# Editing a minibinder against a Thermoproteaceae transposase

How can a small helical protein cover a greasy surface while accommodating the charges around it? This site on a Thermoproteaceae transposase poses that problem, setting leucines and prolines beside glutamines, glutamates and arginines.

Target sequence: MESVRSVRRAVAVEVESPPPELSAVEEAYRRIVEEAAVYVAERGRLEREKREELYRRFRELYPLPAQLVQQAMNQGVEVGKSFLEARRDGRVHKPRPEVRRVSIRFAKDS

Starting binder: SEKEELFKEIERFFDSSSHSKDALIEFLSKMIKFLSKGSSSKYKTAAKLVQSFKNLVEKNGYDDKRDPKHIRQYLEAVLRSVSQ

Backbone model:
């Protein structure tokens, strides 16, 4: 109960406009999520070797902590897999997932 | 002020030549404690971001030779986001 309430309140706060100091961080995060999701939608999964390649590239391209790059890639894989499932089930007819807005996810409890 | 002191502590922490994962986690906990005292939506958002980042460090680790620059930049941006 306490964890669920905390997460709900945090999510509600993030629905409002983010502080401008964080917008560049959120945009970089969104781009990583989208690129990983598109890769999975086109290839079915993100293989370990390709994941390592994309990770190094994202670390060079974006001024984000490694932990945020990895979290964004994980989220992108989830988005891509959900997209493929939805398309397989006839719920989506688009050729690729589109990631228009994403907040940096709060860490899920293990 | 407490916030200005926390900026100086970020500088001191990341200027050292080496620092452990446990030291980073301890520093993140201090930052969360400060941010949690504020009641505004900016402070609440910032506290949740630092808590989420702390959880990621605990889960995924920390490499003080590869990570420090971008972690410092991120934490400074979070702290600036609550400035007035």
């Amino acid at each position: 109960m306490e964890s669920v309430r905390s997460v709900r309140r945090a999510v509600a706060v993030e629905v409002e406009s983010p502080p401008p100091e964080l917008s560049a961080v959120e945009e970089a995060y969104r781009r990583i999520v989208e690129e990983a999701a598109v890769y999975v939608a086109e290839r079915g999964r993100l293989e370990r070797e390709k994941r390592e390649e994309l990770y190094r590239r994202f670390r060079e391209l974006y001024p984000l902590p490694a932990q945020l790059v990895q979290q964004a890639m994980n989220q992108g894989v989830e988005v891509g897999k959900s997209f493929l499932e939805a398309r397989r089930d006839g719920r989506v007819h688009k050729p690729r997932p589109e990631v228009r807005r994403v907040s940096i996810r709060f860490a899920k409890d293990s | 002020s407490e916030k200005e002191e926390l900026f100086k502590e970020i500088e001191r922490f990341f200027d050292s030549s080496s620092h452990s994962k446990d030291a980073l986690i301890e520093f993140l906990s201090k930052m969360i404690k400060f941010l949690s005292k504020g009641s505004s939506s900016k402070y609440k958002t910032a506290a949740k971001l630092v808590q989420s980042f702390k959880n990621l460090v605990e889960k995924n680790g920390y490499d003080d030779k590869r990570d420090p620059k971008h972690i410092r930049q991120y934490l400074e941006a979070v702290l600036r986001s609550v400035s007035q």

All structures and outcomes here are model predictions, and experiments might show otherwise.

The 84-residue binder meets the target through helices 3 and 4 and the loop between them. Each round edits the parent, the best design so far. Edited residues belong to the binder, and the residues they touch belong to the target.

## Round 1: S81E

Problem: Ser81, in helix 4, rests against the target's Pro19 and Glu21. Can glutamate replace it?

Solution: Predicted binding is far weaker, with no reliable pose. A larger, charged side chain may be unwelcome beside Glu21.

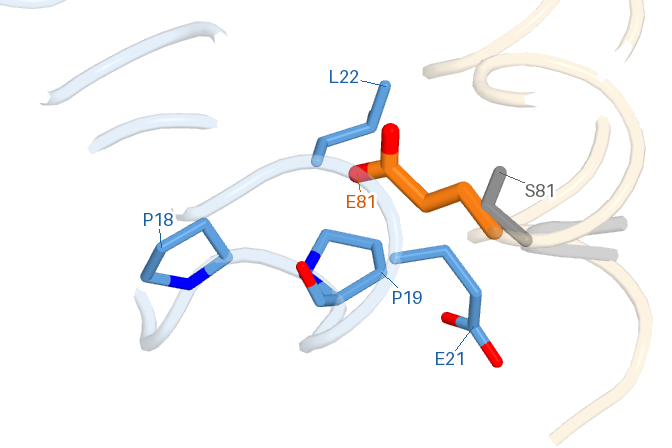
S81E overlaid on the parent's pose near target Pro19 and Glu21, with old side chain gray, new orange and target residues blue. These views use one predicted model apiece and draw its polar contacts as dashes; the description keeps to bonds found in a majority of the models.

## Round 2: D67E

Problem: The loop's Asp67 forms a salt bridge with target Arg59 and hydrogen-bonds to Gln67. What does a longer acid do?

Solution: The edit is predicted to be harmful. Glu67 loses both interactions and lies against Ala66, suggesting that reach matters as well as charge.

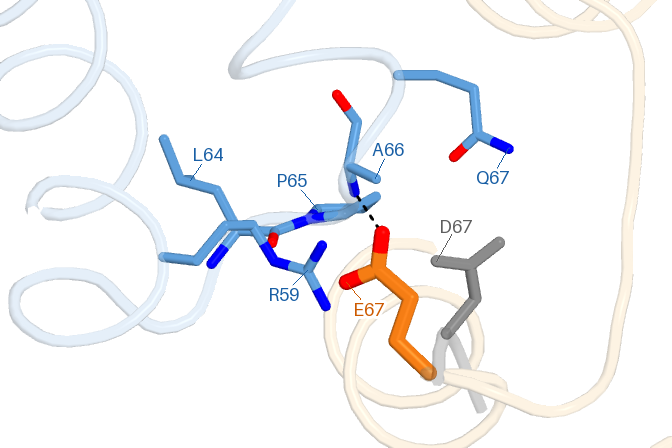
D67E with target Arg59, Ala66 and Gln67.

## Round 3: Y74L+S81K

Problem: In helix 4, Tyr74 covers target Val25, Pro65 and Leu68, while Ser81 meets Pro19 and Glu21. How do leucine and lysine compare?

Solution: The pair is far inferior by the score, and its placement is uncertain. Losing the broad ring could be costly, but either edit may be responsible.

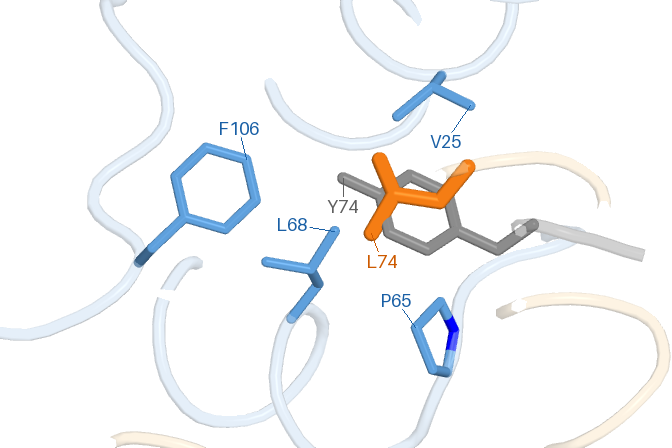
Y74L with target Val25, Pro65 and Leu68.

## Round 4: N55V+G61L

Problem: Asn55, in helix 3, touches target Ala107, and the loop's Gly61 makes a backbone hydrogen bond to Gln67. Do hydrophobic replacements fit?

Solution: Predicted affinity decreases sharply, and no dependable pose emerges. The loop may need glycine's flexibility, though neither edit is tested alone.

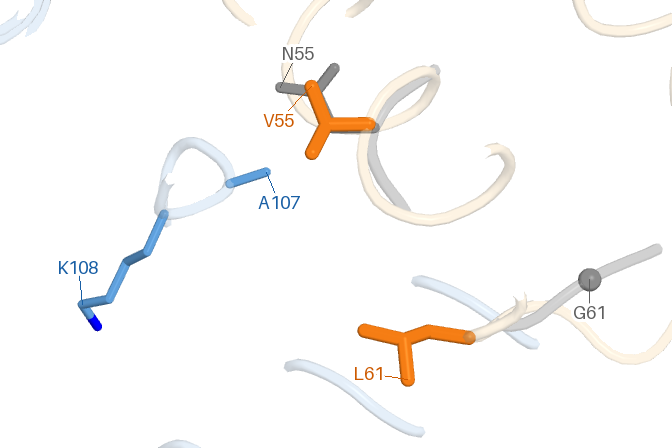
N55V+G61L overlaid on the parent's pose near target Ala107 and Lys108.

## Round 5: V57I

Problem: Val57, in helix 3, leans on target Gln67. What does an extra carbon bring?

Solution: Isoleucine is predicted to be very damaging, leaving the docking unresolved. Space may be tight, but the contacts do not explain so large an effect.

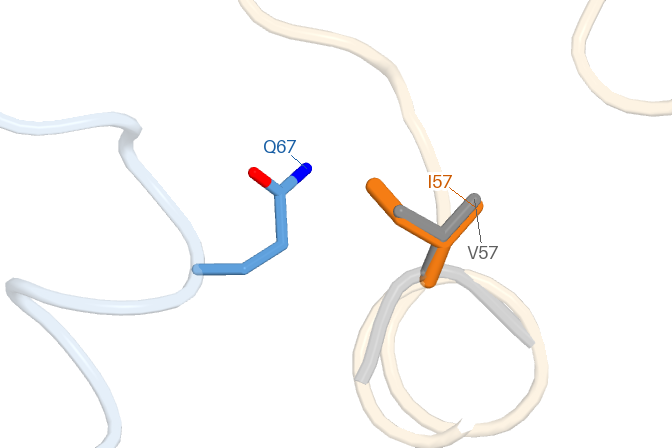
V57I with target Gln67.

## Round 6: T45S+D67W

Problem: Thr45, in helix 3, has no lasting target contact, while Asp67 engages Arg59 and Gln67. What happens with serine and tryptophan?

Solution: Predicted binding is much weaker, without a trustworthy pose. Tryptophan cannot form the salt bridge, making it the likelier but unproven cause.

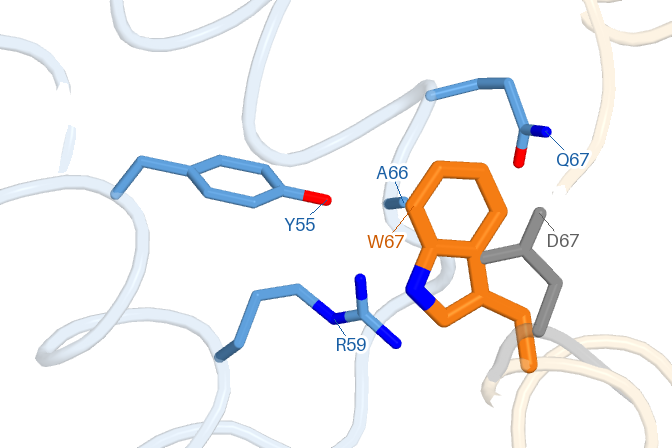
D67W overlaid on the parent's pose near target Arg59 and Gln67.

## Round 7: F53L

Problem: Phe53, in helix 3, sits against target Pro65, Gln67 and Leu68. Can leucine do the same job?

Solution: By the score, this variant is far inferior, and its position is unsettled. Leucine keeps the greasiness but probably cannot fill the ring's space.

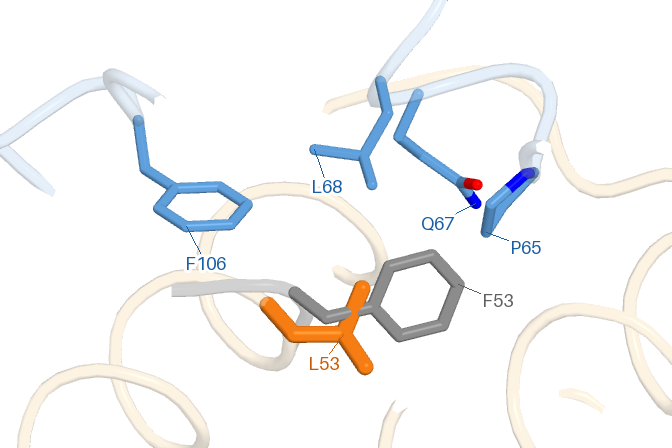
F53L with target Pro65, Gln67 and Leu68.

## Round 8: S41K

Problem: Ser41, in helix 3, makes no persistent contact with the target. Does lysine change that?

Solution: The edit is predicted to be harmless but brings no clear gain, so it is not kept. Lys41 also finds no regular partner, which probably explains the indifference.

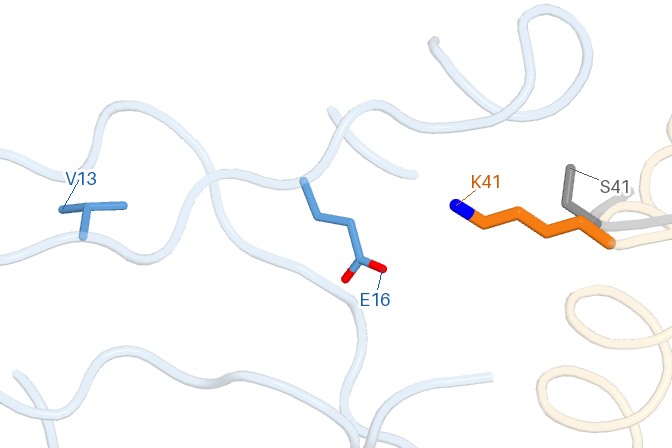
S41K with target Val13 and Glu16.

## Round 9: K48M

Problem: Lys48, in helix 3, lies against target Phe106. How does uncharged methionine fare?

Solution: Predicted affinity decreases. Met48 holds no stable contact, and binder Phe53 loses target Leu68, hinting that the change disturbs packing farther along the helix.

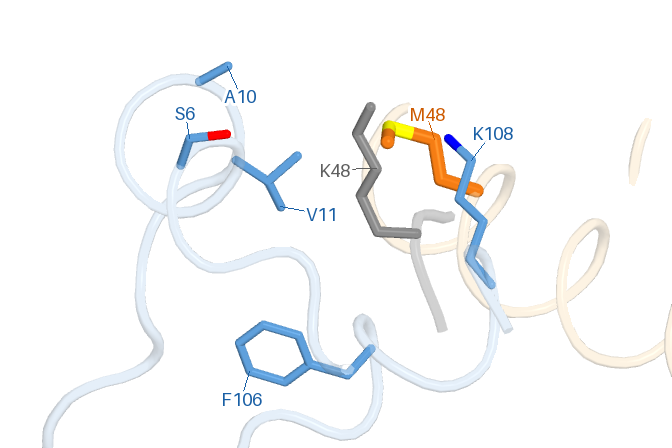
K48M with target Phe106 and Lys108.

## Round 10: I71P+S81D

Problem: In helix 4, Ile71 touches target Pro65, and Ser81 touches Pro19 and Glu21. What follows from proline and aspartate?

Solution: Together they are predicted to be very harmful, and no convincing pose remains. Proline may kink the helix and aspartate may repeat glutamate's trouble, but their effects cannot be separated.

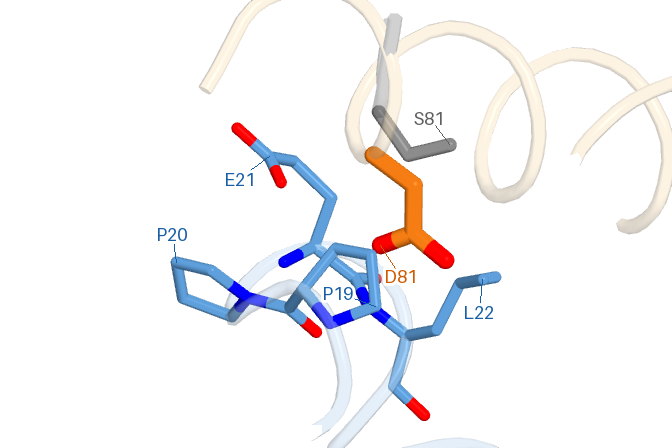
S81D overlaid on the parent's pose near target Pro19 and Glu21.

## Round 11: F53T

Problem: Phe53 spans target Pro65, Gln67 and Leu68. Would small, polar threonine serve?

Solution: Predicted binding is far weaker, with no reliable placement. As with leucine, the missing ring is the likely reason.

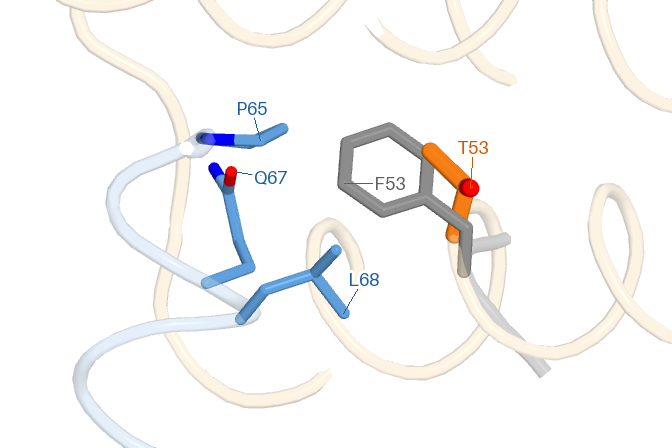
F53T overlaid on the parent's pose near target Pro65, Gln67 and Leu68.

## Round 12: R80E

Problem: Arg80, in helix 4, only grazes target Glu21. Does reversing its charge matter?

Solution: The reversal is predicted to be highly damaging. The binder shifts, and Glu80 has no consistent partner. Repulsion from Glu21 may replace a loose attraction.

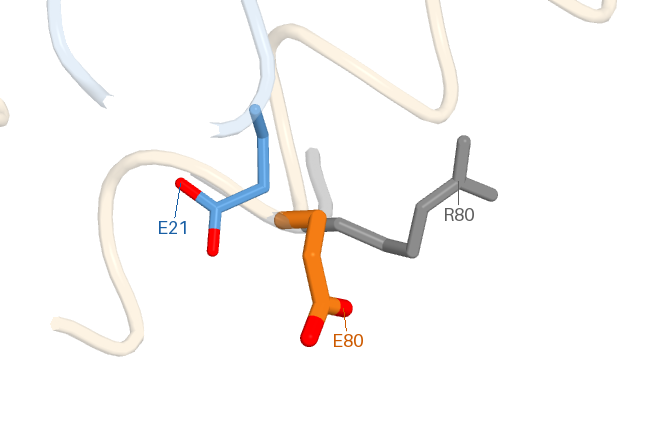
R80E with target Glu21.

## Round 13: A77G

Problem: Ala77, in helix 4, brushes target Glu21 and Leu22. What does removing its methyl group do?

Solution: Predicted affinity decreases steeply, and the pose becomes uncertain. Such light contacts hardly explain this, but glycine may loosen the helix.

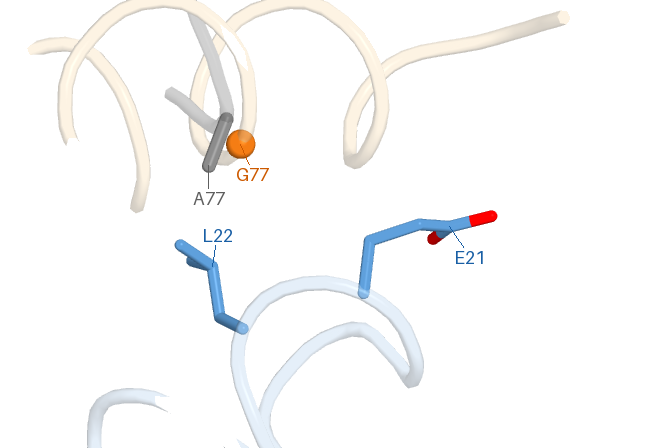
A77G with target Glu21 and Leu22.

## Round 14: N60Q

Problem: Asn60, in helix 3, just reaches target Gln70. How does a longer amide behave?

Solution: It is far superior by the score and becomes the parent. Gln60 hydrogen-bonds to the backbone of target Gln67 and nestles against Gln67 and Gln70. The added carbon seems to bring the amide within reach.

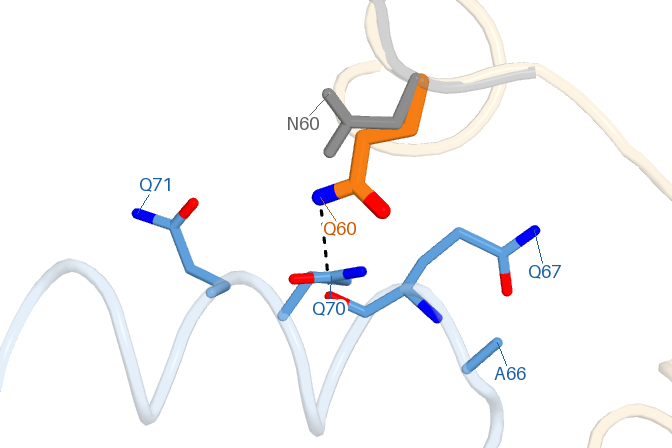
N60Q with target Gln67 and Gln70.

## Round 15: H70K

Problem: His70, in helix 4, lies along target Pro63, Leu64 and Pro65, hydrogen-bonding to Leu64's backbone. Can lysine stand in?

Solution: Predicted binding is weaker. Lys70 bonds instead to the backbones of Arg59 and Tyr62 and loses Pro65, while binder Leu49 loses Ile104. Placing a positive charge near Arg59 probably adds to the cost.

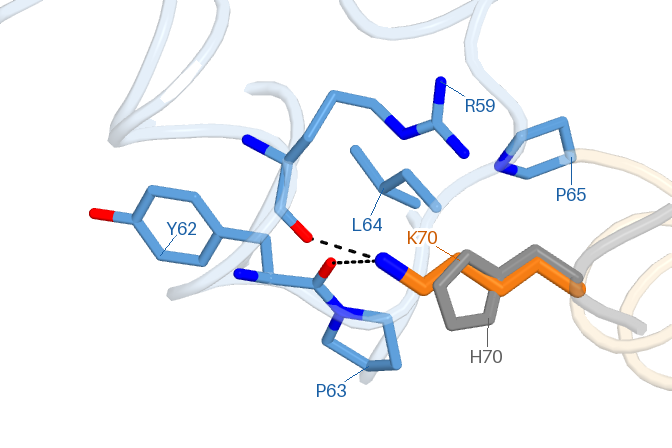
H70K with target Arg59, Tyr62, Pro63, Leu64 and Pro65.

## Round 16: L49F+S52V

Problem: In the current parent's helix 3, Leu49 contacts target Ile104 and Arg105, while Ser52 skims Ile104, Phe106 and Ala107. Do phenylalanine and valine suit this patch?

Solution: The pair is predicted to be advantageous, and both edits are carried forward. Phe49 adds Leu22 and Glu26 to its partners, and Val52 settles on Ile104 and Arg105. Broader hydrophobic cover may outweigh contacts lost by binder Phe53 and His70, though neither edit can claim the gain alone.

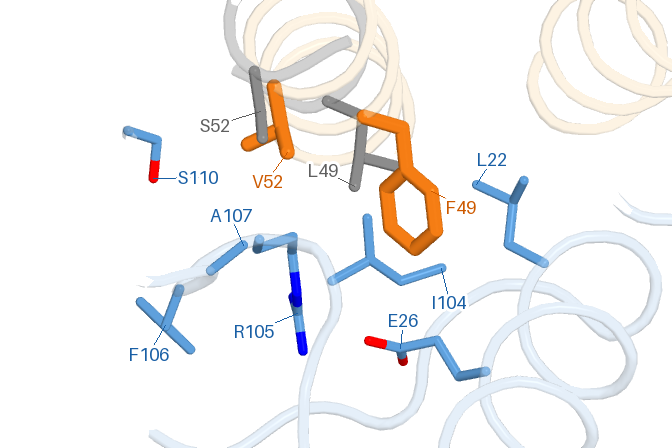
L49F+S52V with target Leu22, Glu26, Ile104 and Arg105.

## Round 17: I71R

Problem: Ile71 rests on target Pro65. What does arginine do there?

Solution: The variant is far inferior by the score and has no dependable pose. This spot probably prefers a hydrophobic side chain that also suits a helix.

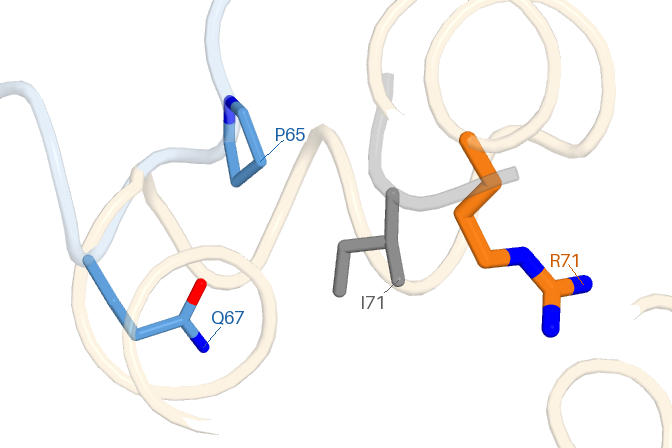
I71R overlaid on the parent's pose near target Pro65 and Gln67.

## Round 18: F49Y

Problem: Phe49 touches target Leu22, Glu26, Ile104 and Arg105. What difference does a hydroxyl make?

Solution: Predicted affinity increases, giving a new parent. Tyr49 keeps those partners, adds Pro19 and hydrogen-bonds to Glu26, while nearby contacts rearrange. Tyrosine likely suits this boundary between greasy and acidic surface.

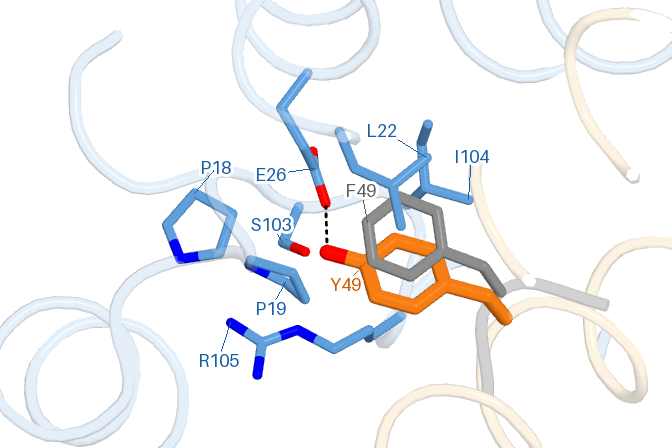
F49Y with target Pro19, Leu22, Glu26, Ile104 and Arg105.

## Round 19: F53Y

Problem: Phe53 meets target Pro65, Gln67 and Leu68. What does a hydroxyl do on this ring?

Solution: It is predicted to be harmful. Tyr53 hydrogen-bonds to Gln67 but leaves Leu68, while binder Tyr49 loses Ile104 and Arg105, and Val52 loses Arg105. The new bond apparently does not repay the disturbed packing.

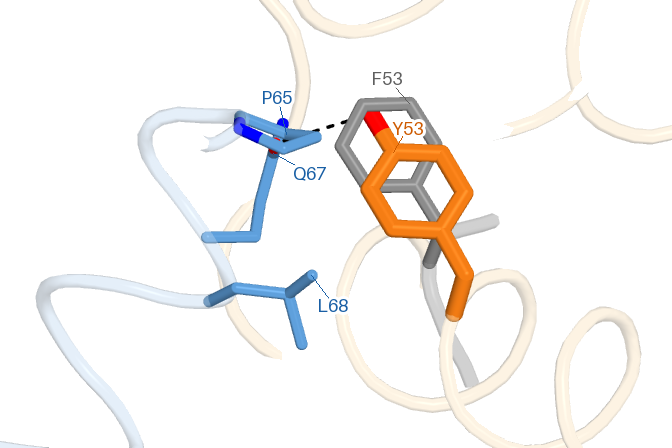
F53Y with target Pro65, Gln67 and Leu68.

## The resulting design

The best design comes from round 18 and differs from the start by L49Y+S52V+N60Q. It is far superior to the start by the score, with a confidently modelled interface.

Final binder: SEKEELFKEIERFFDSSSHSKDALIEFLSKMIKFLSKGSSSKYKTAAKYVQVFKNLVEKQGYDDKRDPKHIRQYLEAVLRSVSQ

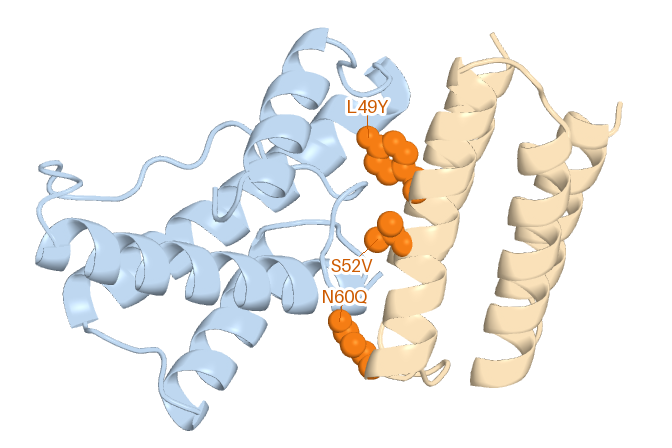
The final complex, with the target pale blue, the binder pale orange and side chains changed from the start as orange spheres.

## What this target wants

The predictions favor a hydrophobic center around target Pro65 and Leu68, covered by binder Phe53 and Tyr74, with Ile71 alongside. Position 53 does best with phenylalanine, as smaller residues and tyrosine all fall short. Toward target Leu22, Ile104 and Arg105, the favored pairing is valine at binder position 52 and tyrosine at 49, whose hydroxyl can meet Glu26.

At polar positions, the predictions favor the right reach: glutamine at 60 for target Gln67's backbone, aspartate at 67 for Arg59, and histidine at 70 for Leu64's backbone.

They argue against acids at binder positions 80 and 81 near target Glu21, lysine at 70, arginine at 71, methionine at 48, and glycine or proline in helix 4. Even a conservative edit such as V57I can sharply weaken predicted binding.